The target was the plasmid replication, integration and excision activator from Actinomycetes. Its site consisted of a long loop and parts of several nearby strands.

Target sequence: MAIPHNFRVTFDEAFPHGCYMVGEVEQIKDFEASTASKPVFARDKATGEFVWQVTVVDCDPDARDKTVKIKVSSPVRPVPPAPLAGLPFIPVEFDGMTVTPWLNGQRIAYSVRAREMRAPRAAGKPSTASAGSAAGKDAA

Starting minibinder, 88 residues: GASRAARRLSRRILRRLRRKLRARGIPRRERRSAVRALRRNIREGRLSLAELREFAREFARDPSLYELSPQIQILIIEAFAEVFAEEQ

The predicted pose of the binder on its target:
Amino acid sequence: MAIPHNFRVTFDEAFPHGCYMVGEVEQIKDFEASTASKPVFARDKATGEFVWQVTVVDCDPDARDKTVKIKVSSPVRPVPPAPLAGLPFIPVEFDGMTVTPWLNGQRIAYSVRAREMRAPRAAGKPSTASAGSAAGKDAA
Amino acid sequence: GASRAARRLSRRILRRLRRKLRARGIPRRERRSAVRALRRNIREGRLSLAELREFAREFARDPSLYELSPQIQILIIEAFAEVFAEEQ
Repeated sequence: MAIPHNFRVTFDEAFPHGCYMVGEVEQIKDFEASTASKPVFARDKATGEFVWQVTVVDCDPDARDKTVKIKVSSPVRPVPPAPLAGLPFIPVEFDGMTVTPWLNGQRIAYSVRAREMRAPRAAGKPSTASAGSAAGKDAA
Repeated sequence: GASRAARRLSRRILRRLRRKLRARGIPRRERRSAVRALRRNIREGRLSLAELREFAREFARDPSLYELSPQIQILIIEAFAEVFAEEQ
């Protein structure tokens, strides 16, 4: 058996309390190809798309890391959903999520990637179908 | 323009990074790649001393904006911090 170094997870598995976006979507630079005066933007090696970063706050009050940076591959800058009623909070969800573990000293941390950022499903709606899913596989 | 001091600091930063990568057991190929990439970022632009400090501050604000492993990001920040502290 070959265990991959990155794992597929669903949004609900990664953020069972949801999350909201803060700040702006940033574009990731290719460190090896850039210079200080001439940035070169990174591309996803699998798809050739640009790579973007979204910073989210985990709504879990017990979260060890309050903020998480999620890299999203997209040919264009992902467009955030509308903010909540005049607040700087933009609830978001992600599809096609993967996590890659790494050692930060003695602690396991995770790099997080996604294929798409979207608005949450209907708020307050009973989520009986999706809440029961623990498969972790992409479902069409 | 680029000053003698800025070029000297840039070389010290690169040597420090090389040493830190080796101490952490980073494979030689990855060490060479990381040092070359940092050299391109801080020397190809022919930075003044002020520009070198500005690059270091911007990198440290959010190193995740570069496609680098998190371990390399941390070690680069440490190399900048240690060399600039030695100049005080």

The loop presented target residues Glu26 to Ala36, and the strands contributed Gln53, Lys69 and Trp102, among others. All structures and binding effects here were computed rather than measured, and may be mistaken. Each step mutated the working design, the best binder up to that point, and was compared with it.

The first step paired L38W with L65Y. Binder Leu38, in helix 2, lay against target Phe31, while loop residue Leu65 touched target Glu26 and Gln53 and shared a backbone hydrogen bond with Lys29. Following these mutations, the binder was predicted to bind far less tightly, and both were dropped. No reliable bound arrangement emerged. Either larger ring may have crowded the interface.

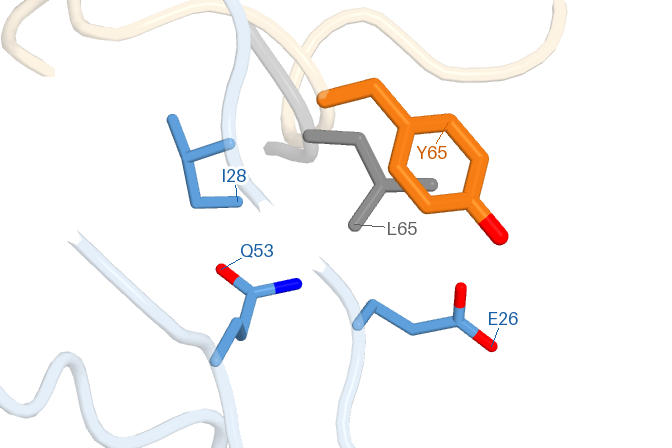
L65Y near target Glu26, Ile28 and Gln53, with the old side chain in gray, the new in orange and target residues in blue. In every panel, a dashed line is a polar contact in that particular model; the text goes by what most predictions agree on, which may be fewer bonds.

The next change was N41Q, in helix 2. Binder Asn41 touched target Phe31 and hydrogen-bonded to the backbone of Phe31, Ser34 and Ala36. The predicted hold was tighter, and N41Q entered the working design. Gln41 lost the Ala36 bond but kept the others and also rested against Ser34. The extra methylene probably let the amide fit the loop more comfortably.

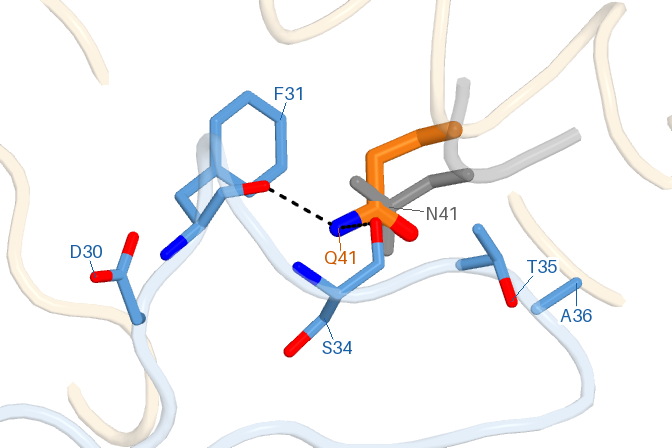
N41Q beside target Phe31, Ser34, Thr35 and Ala36.

R36Q replaced a helix 2 arginine that only grazed target Glu32. When it was modeled, the complex was essentially unaffected, so Arg36 stayed. Gln36 made no lasting contact, although binder Gln41 regained the backbone bond to target Ala36. The arginine had apparently contributed little.

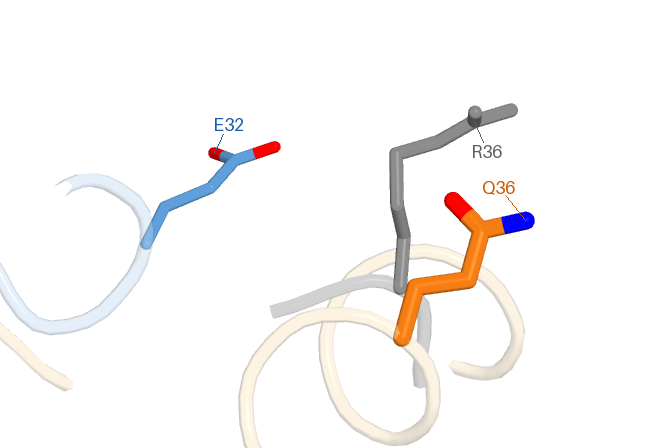
R36Q beside target Glu32.

E67N altered a binder loop glutamate that formed a salt bridge with target Arg113, touched Ala42 and paired backbones with Lys29. Following E67N, the binder was predicted to bind more tightly, and the mutation was kept. Asn67 gave up only the salt bridge, while reaching target Asp30 and hydrogen-bonding to the Phe31 backbone. Binder Arg36 and Arg40 also gained contacts with target Glu32, as did binder Phe55 with target Phe31. A short, neutral amide plausibly sat better beside the acidic Asp30.

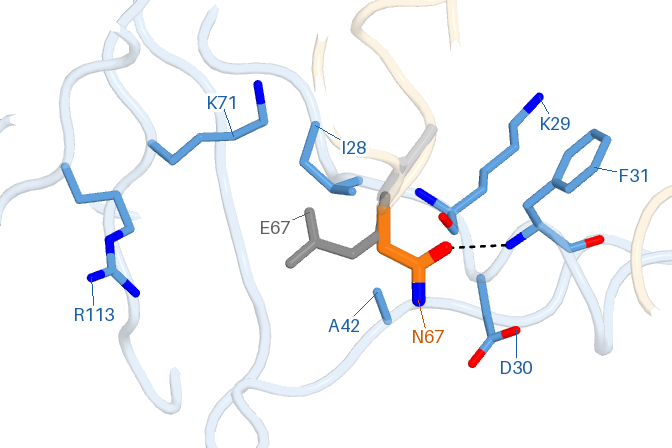
E67N among target Lys29, Asp30, Phe31, Ala42 and Arg113.

R36P and N67K came together, changing the binder arginine now paired with target Glu32 and the asparagine lying along target Lys29 to Phe31. The computed hold was far looser, and neither was kept. Pro36 lost the salt bridge, and Lys67 left target Asp30 and Phe31 for the backbone of Arg43. Proline may have distorted helix 2, or lysine may have been too long for the asparagine's niche.

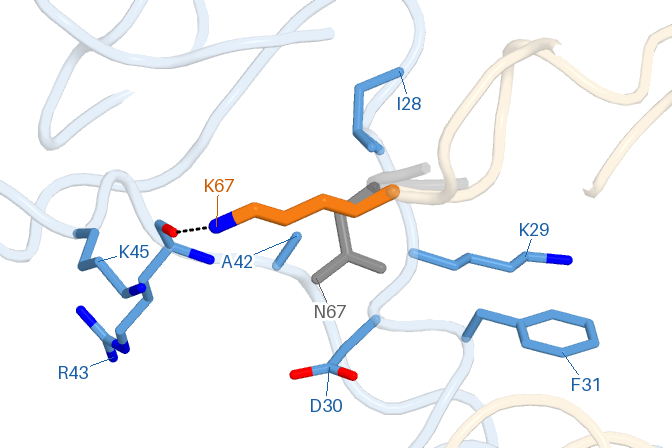
N67K among target Asp30, Phe31, Ala42 and Arg43.

I76V shortened a helix 4 side chain that rested on target Phe31. When it was modeled, the complex was destabilized, and Ile76 stayed. Val76 no longer reached the target steadily, and binder Phe55 also lost its contact with Phe31. Removing a methyl group probably loosened the packing around that ring.

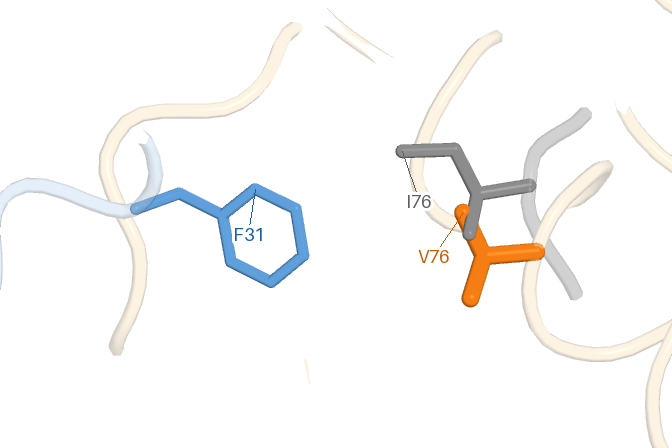
I76V beside target Phe31.

F55D put aspartate in helix 3, where binder Phe55 touched target Phe31. Following F55D, the binder was expected to bind far less tightly, and the mutation was discarded. The variant could not be placed with confidence, likely because burying a carboxylate among hydrophobic side chains is costly.

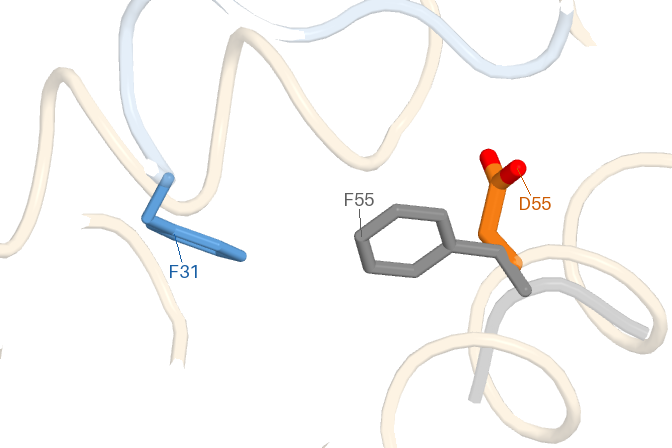
F55D overlaid on the earlier design's pose, with target Phe31.

The change D62I fell on a binder loop aspartate that formed a salt bridge with target Lys69. Its predicted effect was a far looser hold, so Asp62 remained. No dependable complex was found. Isoleucine could not pair with the lysine, and its branching may also have disturbed the binder's loop.

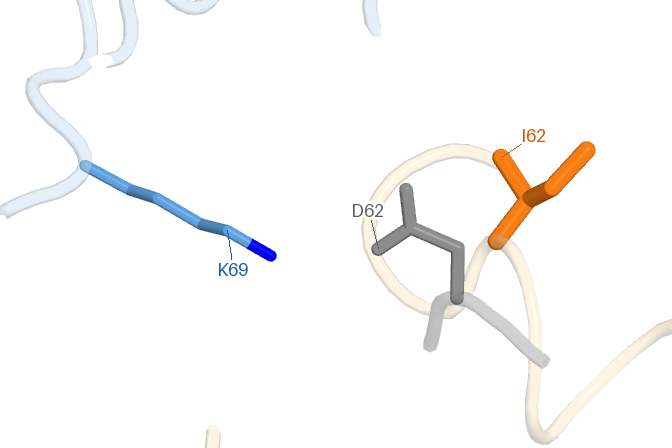
D62I overlaid on the earlier design's pose, with target Lys69.

S33R in helix 2 and I77V in helix 4 replaced residues with no persistent target contact. When they were modeled, the complex was stabilized, and both were carried forward. Binder Arg33 took over the salt bridge to target Glu32 from Arg36, despite lying near the like-charged target Lys45. Val77 stayed out of contact. The new charge pairing was a plausible cause, but neither mutation was tested alone.

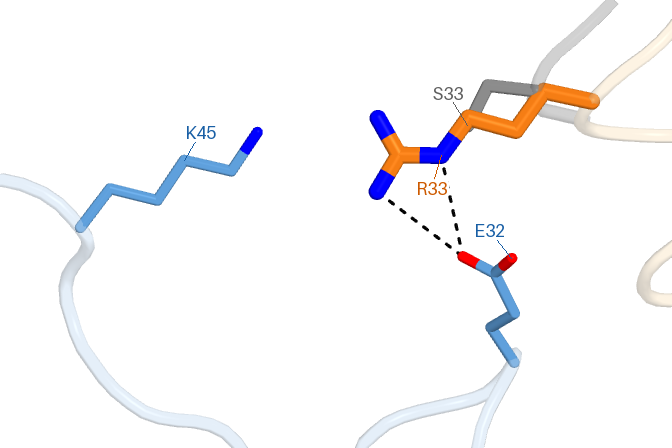
S33R near target Glu32 and Lys45.

L68F and P70V changed binder Leu68, a loop residue against target Phe31, and Pro70, which met target Trp102 from helix 4. Following the pair, predicted binding was far weaker, and both were dropped. No clear binding mode remained. Phenylalanine may have overfilled the space around Phe31, or the helix may have needed proline at its start.

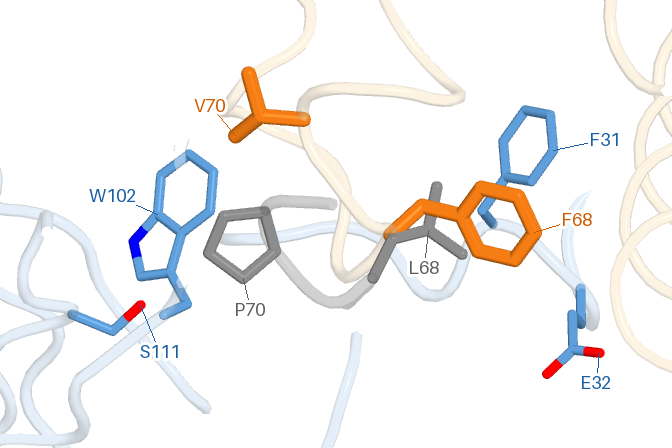
L68F and P70V with target Phe31, Glu32, Trp102 and Ser111.

Next came Y66Q, at a binder loop tyrosine lying against target Lys29 and Phe31. The modeled hold was far looser, and Tyr66 was retained. The variant had no trustworthy placement. Glutamine presumably could not replace the broad, flat surface that tyrosine offered both residues.

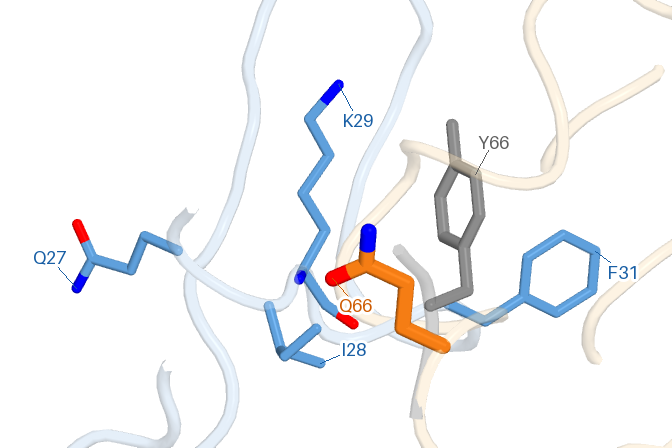
Y66Q overlaid on the earlier design's pose, with target Gln27, Ile28, Lys29 and Phe31.

One step combined R33N, D62R and L65P. Binder Arg33 and Asp62 formed salt bridges with target Glu32 and Lys69, respectively, and Leu65 touched target Glu26 and bonded to the Lys29 backbone. When these were modeled, the complex was greatly destabilized, and none was kept. The binder's position became uncertain. Arg62 could have repelled Lys69, proline lacks a backbone NH for hydrogen bonding, and Asn33 carried no charge, but these effects could not be separated.

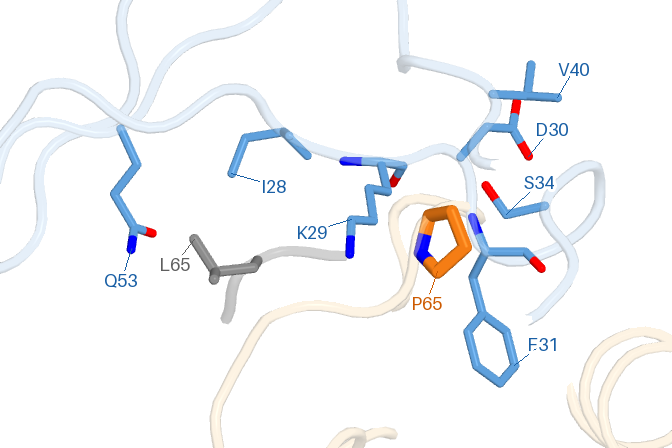
L65P overlaid on the earlier design's pose, near target Ile28, Lys29, Phe31 and Gln53.

L38K and I76F altered binder residues that flanked target Phe31 from helices 2 and 4. Following them, the binder was predicted to bind much less tightly, and the working design stood. No convincing complex formed. A buried charge, an oversized ring or both may have spoiled the hydrophobic pocket.

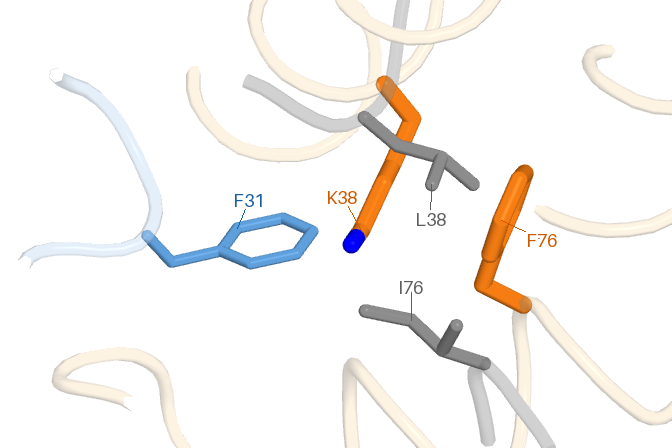
L38K and I76F overlaid on the earlier design's pose, with target Phe31.

A6S, F55W and Q71E were made together. Binder Ala6, in helix 1, had no regular target contact, Phe55 by now only brushed target Phe31, and Gln71, in helix 4, leaned on target Trp102. The predicted hold was tighter, and all three joined the working design. Trp55 lay against target Phe31 and Ala36, and binder Gln41 and Leu47 also engaged Ala36. Ser6 remained out of contact, and Glu71 only skimmed Trp102. The larger indole may have filled the pocket better, though this step did not isolate it.

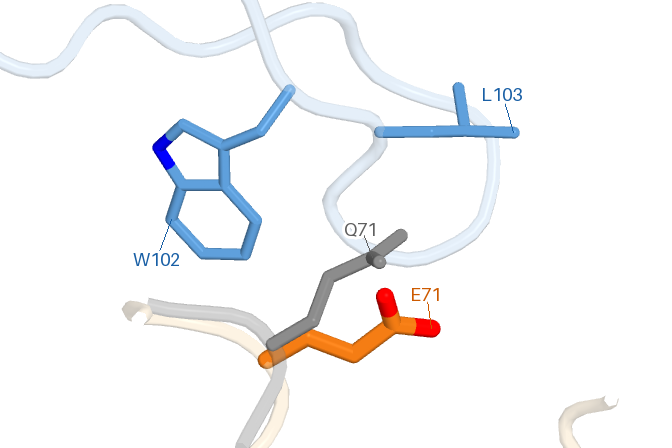
Q71E near target Trp102 and Leu103.

A60L enlarged a helix 3 alanine that had no steady partner on the target. When it was modeled, the complex was destabilized, and Ala60 stayed. Leu60 found no partner either, so the contacts did not explain the result.

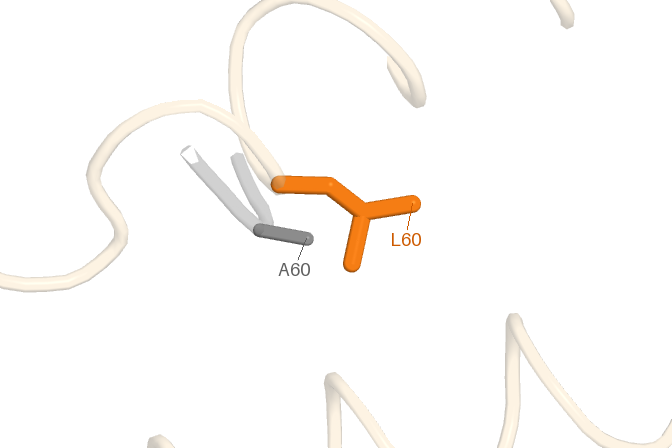
A60L, with no target residue close enough to be drawn.

Q41E changed the binder glutamine that touched target Phe31, Ser34 and Thr35 and hydrogen-bonded along that loop's backbone. Following Q41E, far weaker binding was predicted, and the mutation was rejected. The variant could not be reliably positioned. Glutamate has nearly the same shape, but its charged side chain cannot donate hydrogen bonds, which the target's backbone carbonyls probably required.

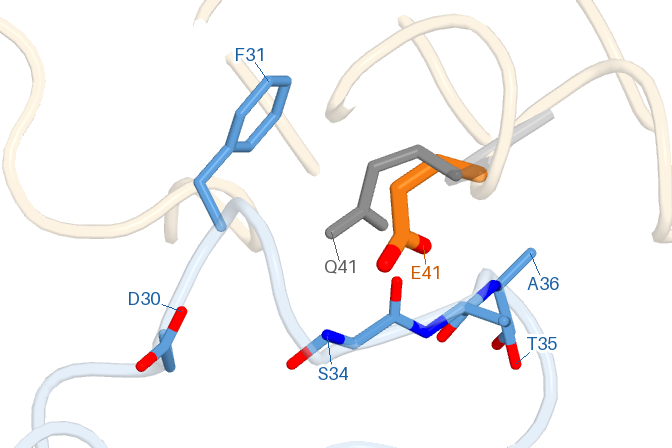
Q41E overlaid on the earlier design's pose, with target Phe31, Ser34, Thr35 and Ala36.

The change W55M replaced the binder tryptophan spanning target Phe31 and Ala36. The computed hold was looser, so Trp55 stayed. Met55 only grazed Ala36, and binder Gln41 lost its hydrogen bonds to target Ser34 and Ala36 and its contact with Thr35. This suggested that a broad aromatic side chain helped seat the target loop against Gln41.

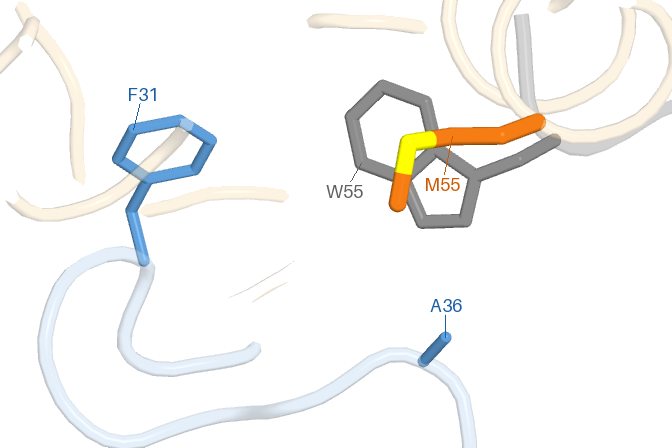
W55M beside target Phe31 and Ala36.

Q41L put leucine in place of the binder amide bonded to the backbone of target Phe31 and Ser34. When it was modeled, the complex was strongly destabilized, and Gln41 was retained. Leu41 still met target Phe31, Thr35 and Ala36, but the side-chain hydrogen bonds vanished and the binder shifted. Binder Trp55, Asp62 and Ser64 lost contacts with target Phe31, Gln53 and Lys71, respectively. As with glutamate, the missing amide was the likely cause.

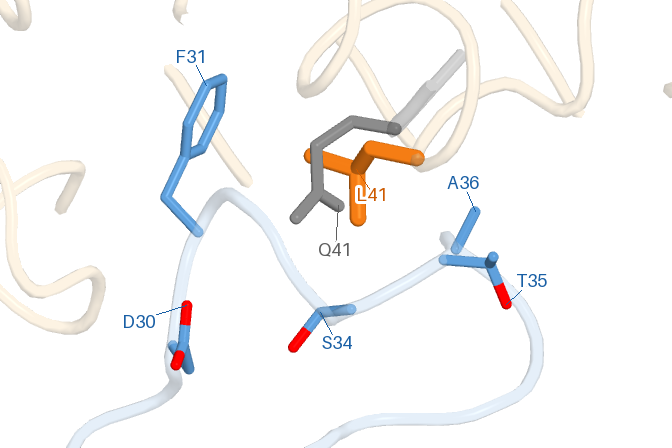
Q41L beside target Phe31, Ser34, Thr35 and Ala36.

L9V in helix 1 accompanied the loop mutations L68V and S69A. Of these binder residues, only Leu68 consistently touched the target, at Phe31. Following the mutations, the binder was predicted to bind about as tightly as the working design, which was left unchanged. Val68 still reached Phe31, and Val9 and Ala69 stayed out of contact, so a smaller aliphatic side chain seemed adequate at position 68.

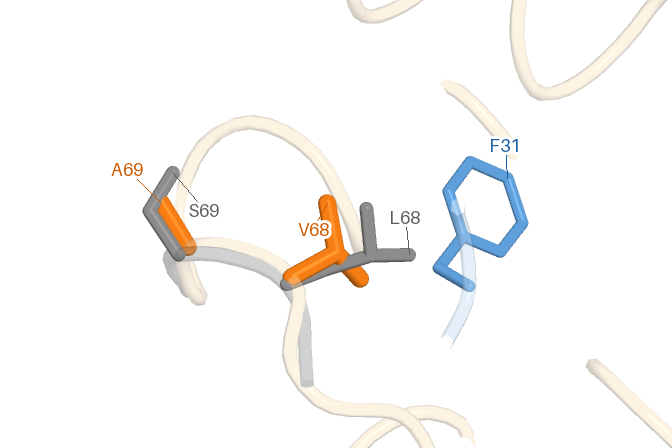
L68V and S69A near target Phe31.

The best design overall carried A6S, S33R, N41Q, F55W, E67N, Q71E and I77V. It was predicted to bind far better than the starting design, with a confidently modeled interface.

Final sequence: GASRASRRLSRRILRRLRRKLRARGIPRRERRRAVRALRRQIREGRLSLAELREWAREFARDPSLYNLSPEIQILIVEAFAEVFAEEQ

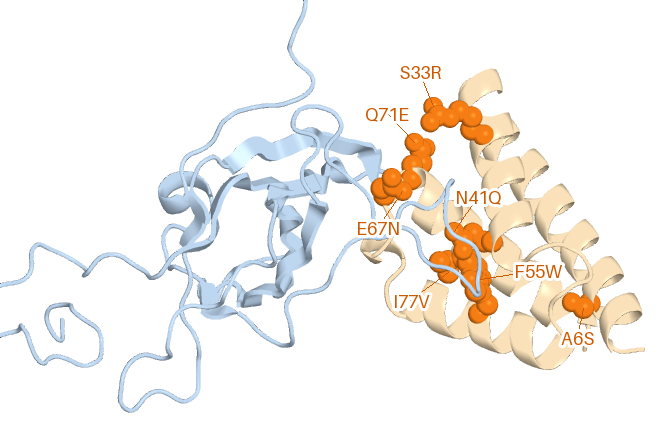
The whole final complex, with the target in pale blue, the binder in pale orange and side chains that differ from the start as orange spheres.

Above all, the predictions favored a close-fitting hydrophobic pocket around target Phe31, built from binder Ala37, Leu38, Trp55, Phe59, Tyr66, Leu68 and Ile76. Aromatic rings suited positions 55 and 66, isoleucine did better than valine at 76, and valine appeared tolerable at 68. Along the target loop's backbone they favored neutral amides, with glutamine at binder position 41 and asparagine at 67. Around this core, the favored design paired binder Asp62 with target Lys69 and binder Arg33 with target Glu32, bonded the Leu65 backbone to target Lys29, and laid Pro70 and Ile74 on target Trp102.

The predictions argued against a charge in the pocket, losing the amide at binder position 41, replacing Asp62 and putting leucine at 60. Larger rings at 38, 65, 68 or 76 and prolines at 36 or 65 also appeared in poorly predicted binders, though only alongside other mutations.